Changing a nanobody against an ATP-dependent protease peptidase subunit

The target is an ATP-dependent protease peptidase subunit from Alphaproteobacteria, or possibly one domain of it.

Target sequence: MKTVWMALGLVALCGSAAAQSACDWGNMRSEGSDENRELVVTNAVGDRSARLYWIDFDGKPVFYAEIPPNGRHVQQTLRRHVWIAENSYGYCDVIFTVENNVEIVIR

Starting nanobody, numbered sequentially along the chain, as the target is: QVQLVESGGGLVQPGGSLRLSCAASRSITRETDVGWYRQAPGKERESVASHSFLTGTNYADSVKGRFTISRDNAKNTVYLQMNSLKPEDTAVYYCTTTDPPSGRRSWGQGTQVTVSS

Modelled complex:
């Protein structure tokens, strides 16, 4: 059995089927960093888009991309920056802080 | 990708004033860091003035009290007001912006400022 790890980025809290509500990132906010990171977001949902927002240094969302059904988006960012994705109905798909280069899959 | 175009440079006598403008091709938000650098012939490019969302406004000691950086985000424009100009302020002045989520820096092509009698 060969183990292929695509390591990294552990923390992909894809939107839960049990809770359909807008993202709640609390007091999270992006922090200054010089460490470049690559964020890949794959929308594996076939019937709705995902809207990607950067949470700024004051904790406010800034729209950056709309990822179509079955689409893929590559976002250049920095370590310790906070991102959210909401679907077209306004339900939360993911909230995360970037620590490593990461691929997030929305299901 | 942000394109930056400087204007307002020219020839001015010592003690005079100039206002530089920098037009950005994409929206500038309050989180966008902005700045002005200059490069005199035979010298390294140096920071003149900057406004960072996180650290505020900073000036080089040589221009403090004489130059003022400002911005109009509705017009996607950054300004440098230069008063009490001296011959040592002669340089090409460059506008710069930094994209907050990526940290990528963009530069303009520069505008020449010449202070001479």
């Amino acid at each position: 059995m060969k183990t292929v790890w695509m390591a990294l980025g552990l923390v992909a809290l894809c939107g839960s089927a049990a809770a359909q509500s807008a993202c709640d990132w609390g007091n999270m906010r992006s922090e200054g960093s010089d460490e470049n990171r690559e964020l890949v977001v794959t929308n594996a949902v076939g019937d709705r888009s995902a809207r990607l927002y950067w949470i700024d240094f004051d904790g406010k969302p800034v729209f950056y991309a709309e990822i179509p059904p079955n689409g893929r988006h590559v976002q250049q960012t920095l370590r310790r920056h906070v991102w959210i994705a909401e679907n077209s109905y306004g339900y939360c798909d993911v909230i995360f802080t970037v620590e490593n280069n990461v691929e997030i899959v929305i299901r | 990708q942000v394109q930056l175009v400087e204007s307002g440079g020219g020839l001015v006598q010592p003690g005079g004033s100039l206002r530089l403008s920098c037009a950005a091709s994409r929206s500038i938000t309050r989180e966008t860091d902005v700045g002005w650098y200059r490069q005199a012939p035979g010298k390294e490019r140096e920071s003149v003035a900057s406004h960072s969302f996180l650290t505020g406004t900073n000036y080089a000691d040589s221009v403090k009290g004489r130059f003022t950086i400002s911005r109009d985000n509705a017009k996607n424009t950054v300004y440098l007001q230069m008063n009490s100009l001296k011959p040592e302020d002669t340089a090409v002045y460059y506008c710069t912006t930094t994209d907050p989520p990526s940290g990528r820096r963009s530069w303009g092509q520069g505008t020449q400022v010449t202070v001479s009698s």

All structures and binding effects described here are computed predictions, not measurements.

1. In which direction does the binder change Glu31Arg/Pro101Asn push binding relative to the starting design, our first reference? Prediction: Downward. The candidate reverses a charge in CDR1 and removes a rigid proline from CDR3. Neither design can be placed reliably on the target, so contacts offer no explanation.

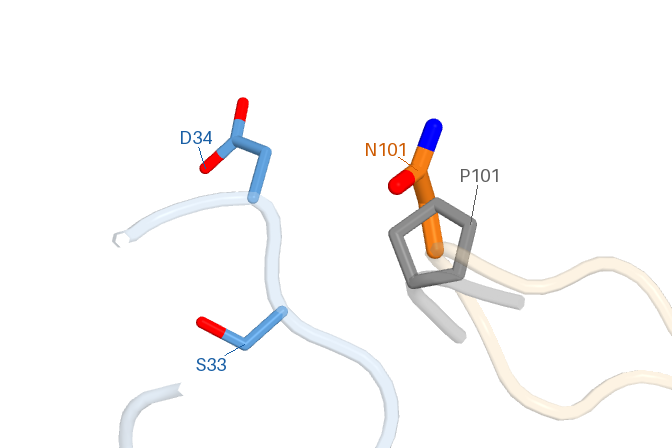
Pro101Asn near target Ser33 and Asp34, with the old binder laid onto the new pose; old side chains are gray, new ones orange and target residues blue. These views use one predicted model apiece and draw its polar contacts as dashes; a bond that most other predictions lack is treated as absent in the text.

2. Does Pro101Thr/Ser102Leu, in CDR3, reduce the binder's affinity for the target? Prediction: Yes, it reduces it. Threonine frees the backbone and leucine adds hydrophobic bulk, but the binding position remains uncertain and the cause is unclear. The starting design stays the reference.

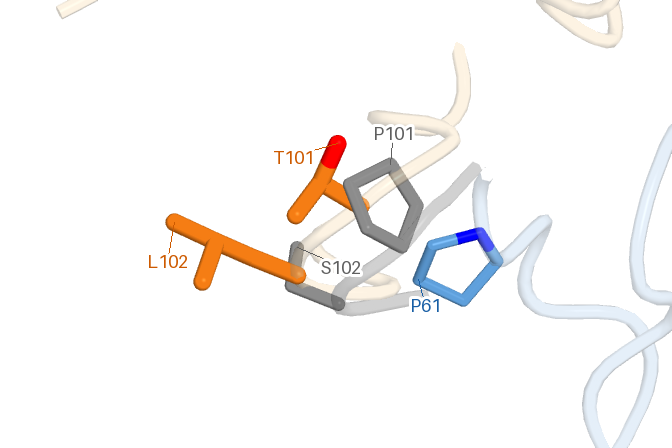
Pro101Thr/Ser102Leu near target Pro61, with the old binder laid onto the new pose.

3. Is Leu54Ser/Gly103Leu deleterious to binding? Prediction: No; it is advantageous. A defined complex now emerges, in which the binder's Leu103, in CDR3, rests against target Asp34 and Leu78, while its Ser54, in CDR2, makes no lasting contact. Leucine offers a nonpolar surface that glycine lacks, a plausible source of the gain, although neither change is tested alone. Both are carried into the new reference.

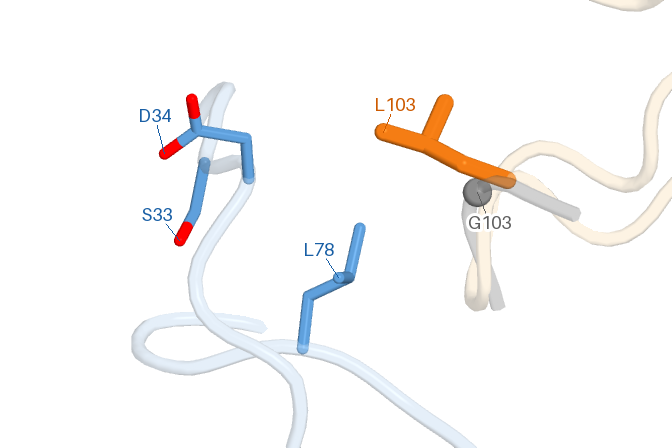
Gly103Leu with target Ser33, Asp34 and Leu78.

4. Would Glu31Arg/Pro100Asn/Pro101Trp make this binder worse or better? Prediction: Much worse, with no dependable placement. In the reference, binder Pro100 lies against target Trp54 and Phe57. Binder Pro101 nestles among target Trp54, Tyr64 and Trp83, and its backbone hydrogen-bonds to target Thr77 and the Leu78 backbone. Arginine should suit target Asp56 and Asp58 better than the nearby binder Glu31 does, but losing two rigid, well-seated rings probably outweighs any such benefit.

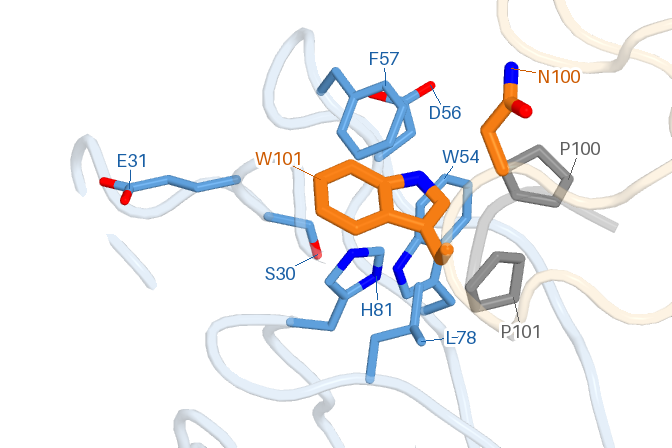
Pro100Asn/Pro101Trp laid onto the reference pose, with target Trp54, Asp56, Phe57, Leu78 and His81 among the residues shown.

5. Quick check on Thr29Lys/Glu31Leu/Pro101Phe: gain, loss, or wash? Prediction: A large loss, and the binder has no settled position. Its Thr29 only grazes target Asp56 and Val62 in the reference, and its Glu31 leans on target Phe57. The likelier culprit is position 101, where phenylalanine keeps a nonpolar character but not proline's compact shape or backbone restraint. The three changes cannot be separated.

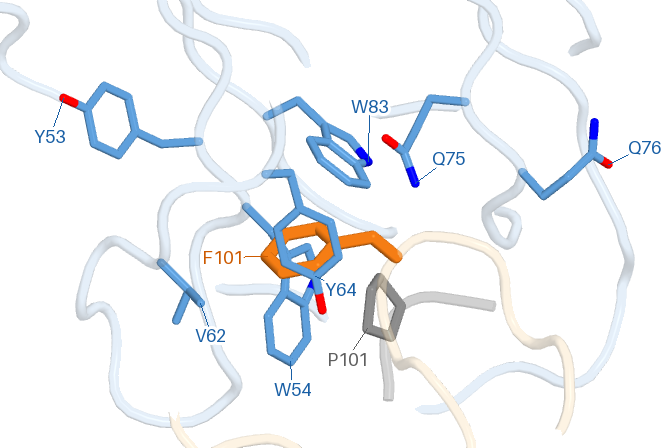
Pro101Phe laid onto the reference pose, with target Trp54, Val62, Tyr64, Gln76 and Trp83 among the residues shown.

6. Is Ser102Lys favourable or unfavourable for binding? Prediction: Strongly unfavourable. Binder Ser102 sits against target Gln76, between the contacts made by binder Pro101 and Leu103. This one change is enough to leave the complex undefined, suggesting that a long, charged side chain fits poorly where CDR3 runs close to a target strand.

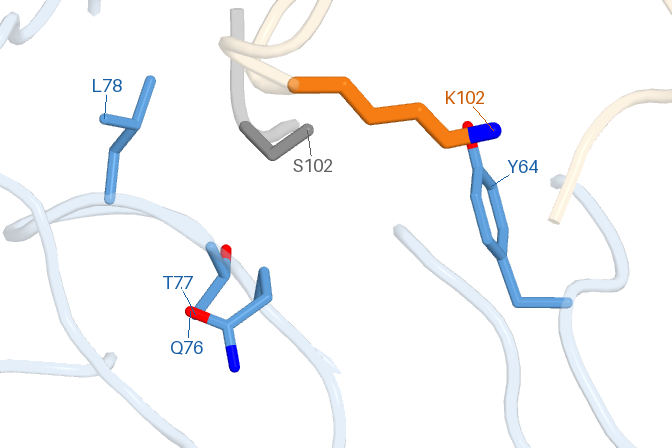
Ser102Lys laid onto the reference pose, with target Tyr64, Gln76, Thr77 and Leu78.

7. Which way does Pro101Val/Ser102Gly push binding? Prediction: Sharply downward, with no trustworthy pose. Valine is close to proline in size and glycine is smaller than serine, so excess bulk is an unlikely cause. Both loosen the CDR3 backbone, which may make it harder to hold against the target's aromatic cluster and Gln76.

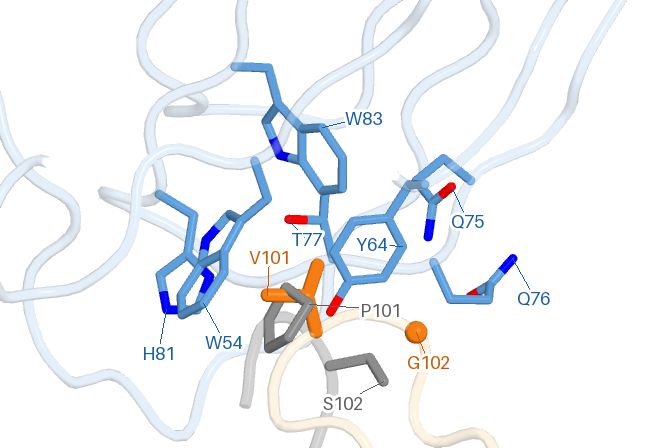
Pro101Val/Ser102Gly with target Trp54, Tyr64, Gln76, Thr77 and Trp83 among the residues shown.

8. Does Ser27Ala/Pro100Met/Ser102Met reduce affinity? Prediction: Yes, greatly, and the placement becomes uncertain. Binder Ser27, in CDR1, only brushes target Val62 in the reference. The two methionines put long, flexible chains in place of the compact residues that meet target Trp54, Phe57 and Gln76, so they seem the likelier cause, though neither can be singled out.

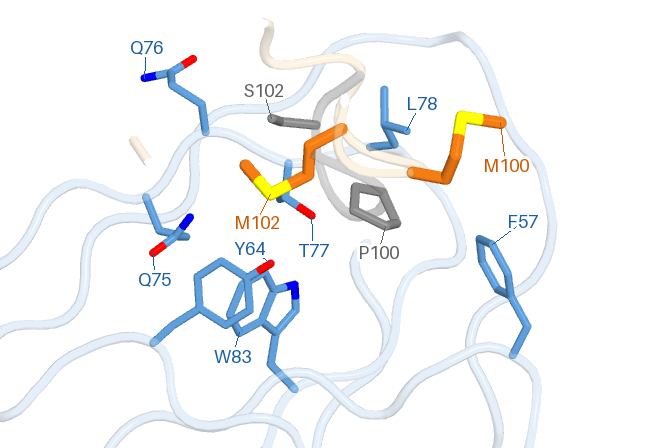
Pro100Met/Ser102Met laid onto the reference pose, with target Phe57, Tyr64, Gln76, Leu78 and Trp83 among the residues shown.

9. Is Ser54Tyr deleterious to binding? Prediction: No; it is advantageous. Where the binder's serine has no stable partner, tyrosine reaches target Trp54, Asp56 and Phe57 and hydrogen-bonds to Asp56. A ring with a hydroxyl suits this mixed aromatic and acidic patch, apparently enough to offset losses in CDR1. There, binder Arg26 leaves target Tyr64, binder Arg30 loses its salt bridge to target Asp58, and binder Glu31 moves from target Phe57 to Val62. This candidate becomes the reference.

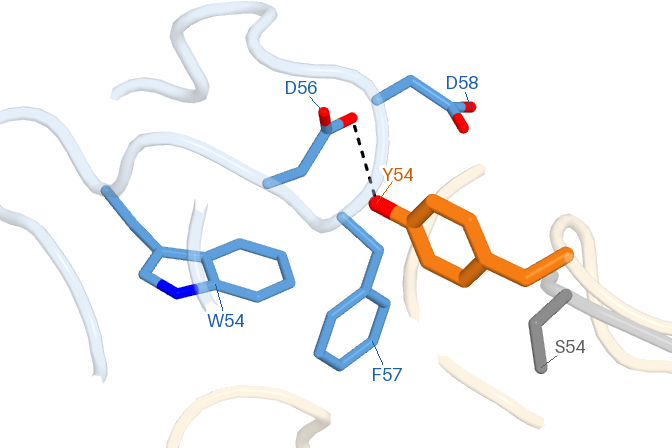
Ser54Tyr with target Trp54, Asp56, Phe57 and Asp58, the old binder laid onto the new pose.

10. Hypothetically, would Thr29Asn make the binder worse or better? Prediction: Much worse. Binder Thr29 has no consistent contact in the reference, and asparagine merely skims target Trp54, Asp56 and Phe57. Binder Arg30 regains target Asp58 and binder Glu31 returns from target Val62 to Phe57, but binder Tyr54 loses both its contact with target Trp54 and its hydrogen bond to Asp56. In this setting, asparagine appears to unseat the tyrosine.

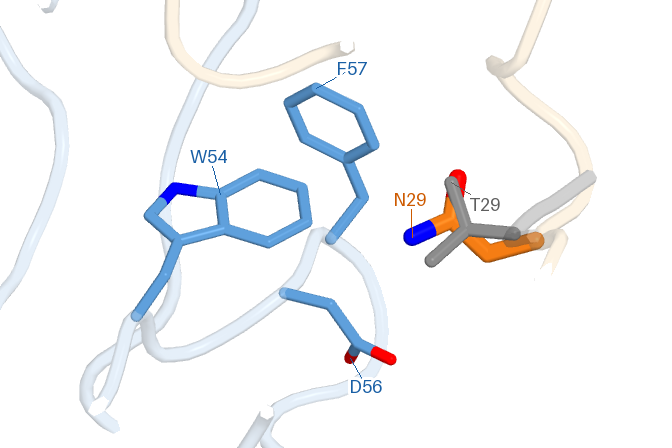
Thr29Asn with target Trp54, Asp56 and Phe57, the old binder laid onto the new pose.

11. Is Glu31Met/Phe53Leu/Tyr54Asp a gain, a loss, or a wash? Prediction: A large loss, leaving no reliable complex. Methionine removes the binder's negative charge near target Asp56, and binder Phe53 has only a glancing contact with target Asp58 to lose. Aspartate at binder position 54, however, gives up the aromatic ring and brings a new negative charge to that acidic patch, which probably dominates.

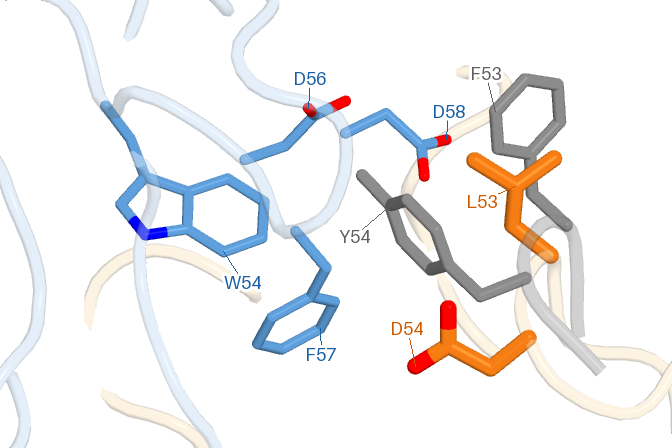
Phe53Leu/Tyr54Asp laid onto the reference pose, with target Trp54, Asp56, Phe57 and Asp58.

12. State whether Tyr54Arg/Leu103Phe is favourable or unfavourable. Prediction: Strongly unfavourable, with the binder's position in doubt. Arginine could pair with target Asp56, but may not replace the ring's fit against target Trp54 and Phe57. Phenylalanine may be the wrong shape for the spot beside target Asp34 and Leu78. Either could be responsible.

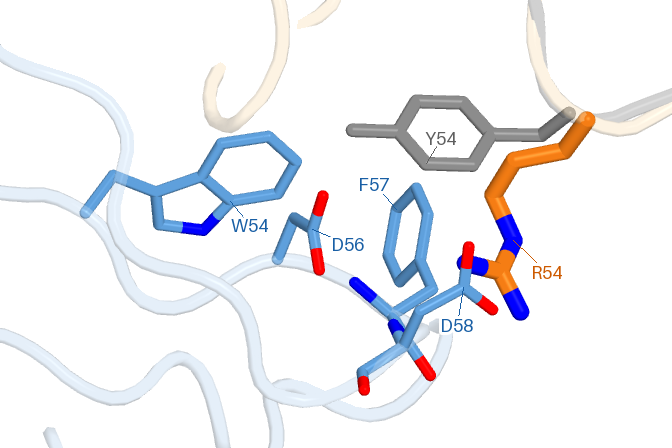
Tyr54Arg laid onto the reference pose, with target Trp54, Asp56, Phe57 and Asp58.

13. In which direction does Tyr54Leu/Ser102Pro push binding? Prediction: Far downward, and no clear pose survives. Leucine, the binder's original residue at 54, cannot make tyrosine's hydrogen bond to target Asp56. Proline at 102 removes a hydroxyl beside target Gln76 and makes three consecutive prolines, which may distort CDR3. Their shares of the loss are unknown.

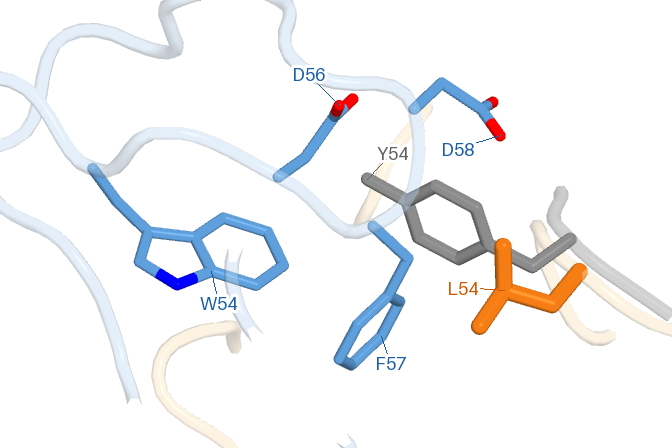
Tyr54Leu laid onto the reference pose, with target Trp54, Asp56, Phe57 and Asp58.

14. Does Pro101Val/Ser102Thr/Arg104Asn reduce affinity? Prediction: Yes, it reduces it, and the binder shifts. Its Val101 still meets target Trp54, Tyr64 and Trp83, but the backbone hydrogen bonds to target Thr77 and Leu78 disappear. Binder Thr102 only grazes target Gln76, and binder Asn104 loses arginine's contact with it. New CDR1 contacts with target Phe57 and Asp58 do not compensate, and binder Tyr54 lets go of target Trp54 and its hydrogen bond to Asp56. Nonpolar contact at 101 seems insufficient by itself.

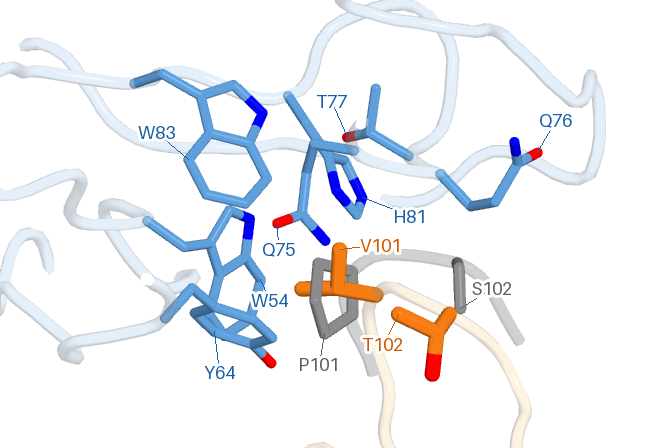
Pro101Val/Ser102Thr with target Trp54, Tyr64, Gln76, Thr77 and Trp83 among the residues shown.

15. Is Pro100Met deleterious to binding? Prediction: Yes, severely. The binder's proline lies against target Trp54 and Phe57, whereas methionine meets target Trp54, Val62 and Tyr64 and makes a backbone hydrogen bond to Tyr64. These contacts belong to a different pose, so they seem to replace the reference arrangement instead of strengthening it.

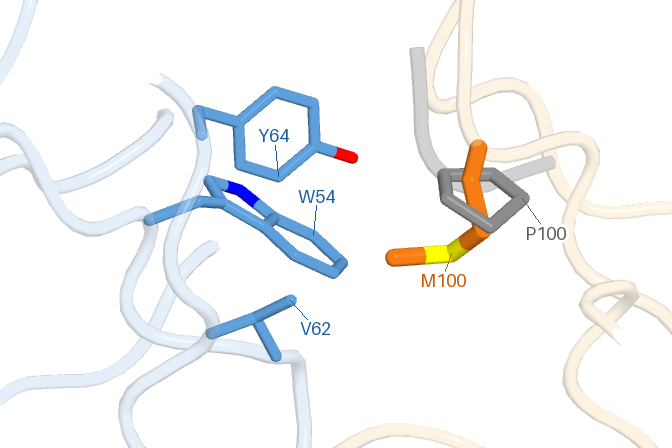
Pro100Met with target Trp54, Val62 and Tyr64, the old binder laid onto the new pose.

16. Would Thr29Asn/Glu31Gly/Pro100Met make this binder worse or better? Prediction: Much better. Binder Asn29 now rests on target Val62, and binder Met100 on target Phe57. Gly31 removes the binder's negative charge near target Asp56 and only lightly touches target Trp54, Val62 and Tyr64. Binder Arg30 forms salt bridges with both target Asp56 and Asp58, despite the nearby Lys60. Thr29Asn and Pro100Met each do badly alone on this same reference, so the changes depend on their context. Glycine may supply room and flexibility as well as charge relief, but it is never tested alone. All three enter the new reference.

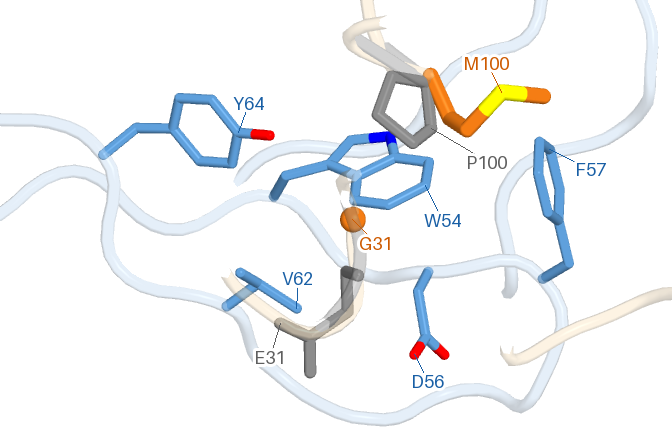
Glu31Gly/Pro100Met with target Trp54, Asp56, Phe57, Val62 and Tyr64.

17. Quick check on Ser102Gly/Leu103Met: gain, loss, or wash? Prediction: A large loss, with no firm placement. Glycine removes the binder's side chain beside target Gln76, and methionine replaces the branched leucine against target Asp34 and Leu78. Both add flexibility, which may keep this part of CDR3 from seating.

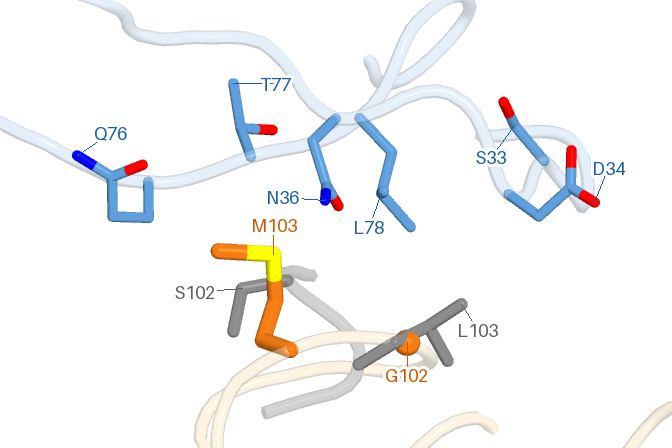
Ser102Gly/Leu103Met with target Ser33, Asp34, Asn36, Gln76, Thr77 and Leu78.

18. Is Arg30Ser/Phe53Val/Leu103Ile favourable or unfavourable? Prediction: Strongly unfavourable, and the complex is again undefined. Serine cannot keep binder Arg30's salt bridges to target Asp56 and Asp58, the most obvious cost. Valine at binder position 53 removes only a marginal contact with target Asp58, while isoleucine branches closer to the backbone than leucine and may fit differently against target Leu78. No single change can be blamed.

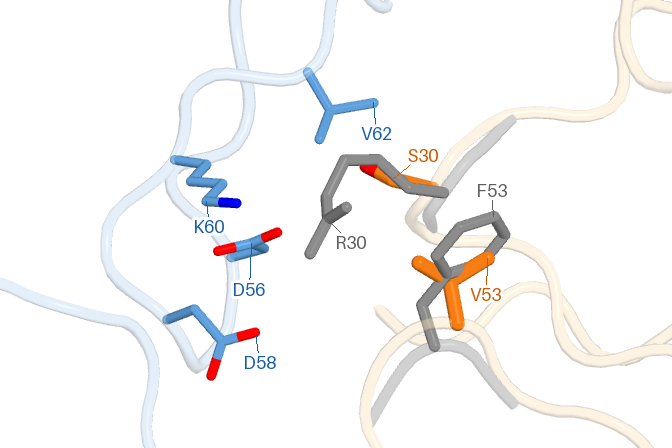
Arg30Ser/Phe53Val laid onto the reference pose, with target Asp56, Asp58, Lys60 and Val62.

Candidate 16 is the best design overall, predicted to bind far better than the start and with a confidently modelled interface. It carries Thr29Asn/Glu31Gly/Leu54Tyr/Pro100Met/Gly103Leu.

Final sequence: QVQLVESGGGLVQPGGSLRLSCAASRSINRGTDVGWYRQAPGKERESVASHSFYTGTNYADSVKGRFTISRDNAKNTVYLQMNSLKPEDTAVYYCTTTDMPSLRRSWGQGTQVTVSS

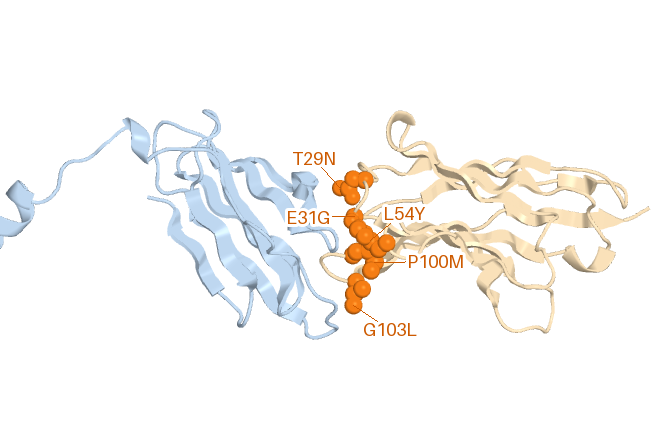
The whole final complex, with the target pale blue, the binder pale orange and side chains that differ from the start as orange spheres.

The predictions favour a binder whose CDR3 fits closely against the target's aromatic cluster and the adjoining strand. At binder position 101 that means proline, seated among target Trp54, Tyr64 and Trp83, with backbone hydrogen bonds to target Thr77 and Leu78. Position 102 favours a small serine beside target Gln76, and 103 a leucine against target Asp34 and Leu78. Every candidate that replaces one of these three residues is predicted to bind worse, though only Ser102Lys is tested alone. Binder Asp99 adds a hydrogen bond to target Tyr64, and binder Arg104 a contact with target Gln76.

At the target's patch from Trp54 to Asp58, the predictions favour tyrosine at binder position 54, for its ring and its hydrogen bond to Asp56, and arginine at 30, to pair with both aspartates. Binder Asn29 on target Val62 and binder Met100 on target Phe57 are favoured only as a set with Gly31. The models suggest avoiding negative charge facing target Asp56 and Asp58, bulk or extra flexibility at binder positions 101 and 102, and new contacts that come at the price of dislodging CDR3 or the binder's Tyr54.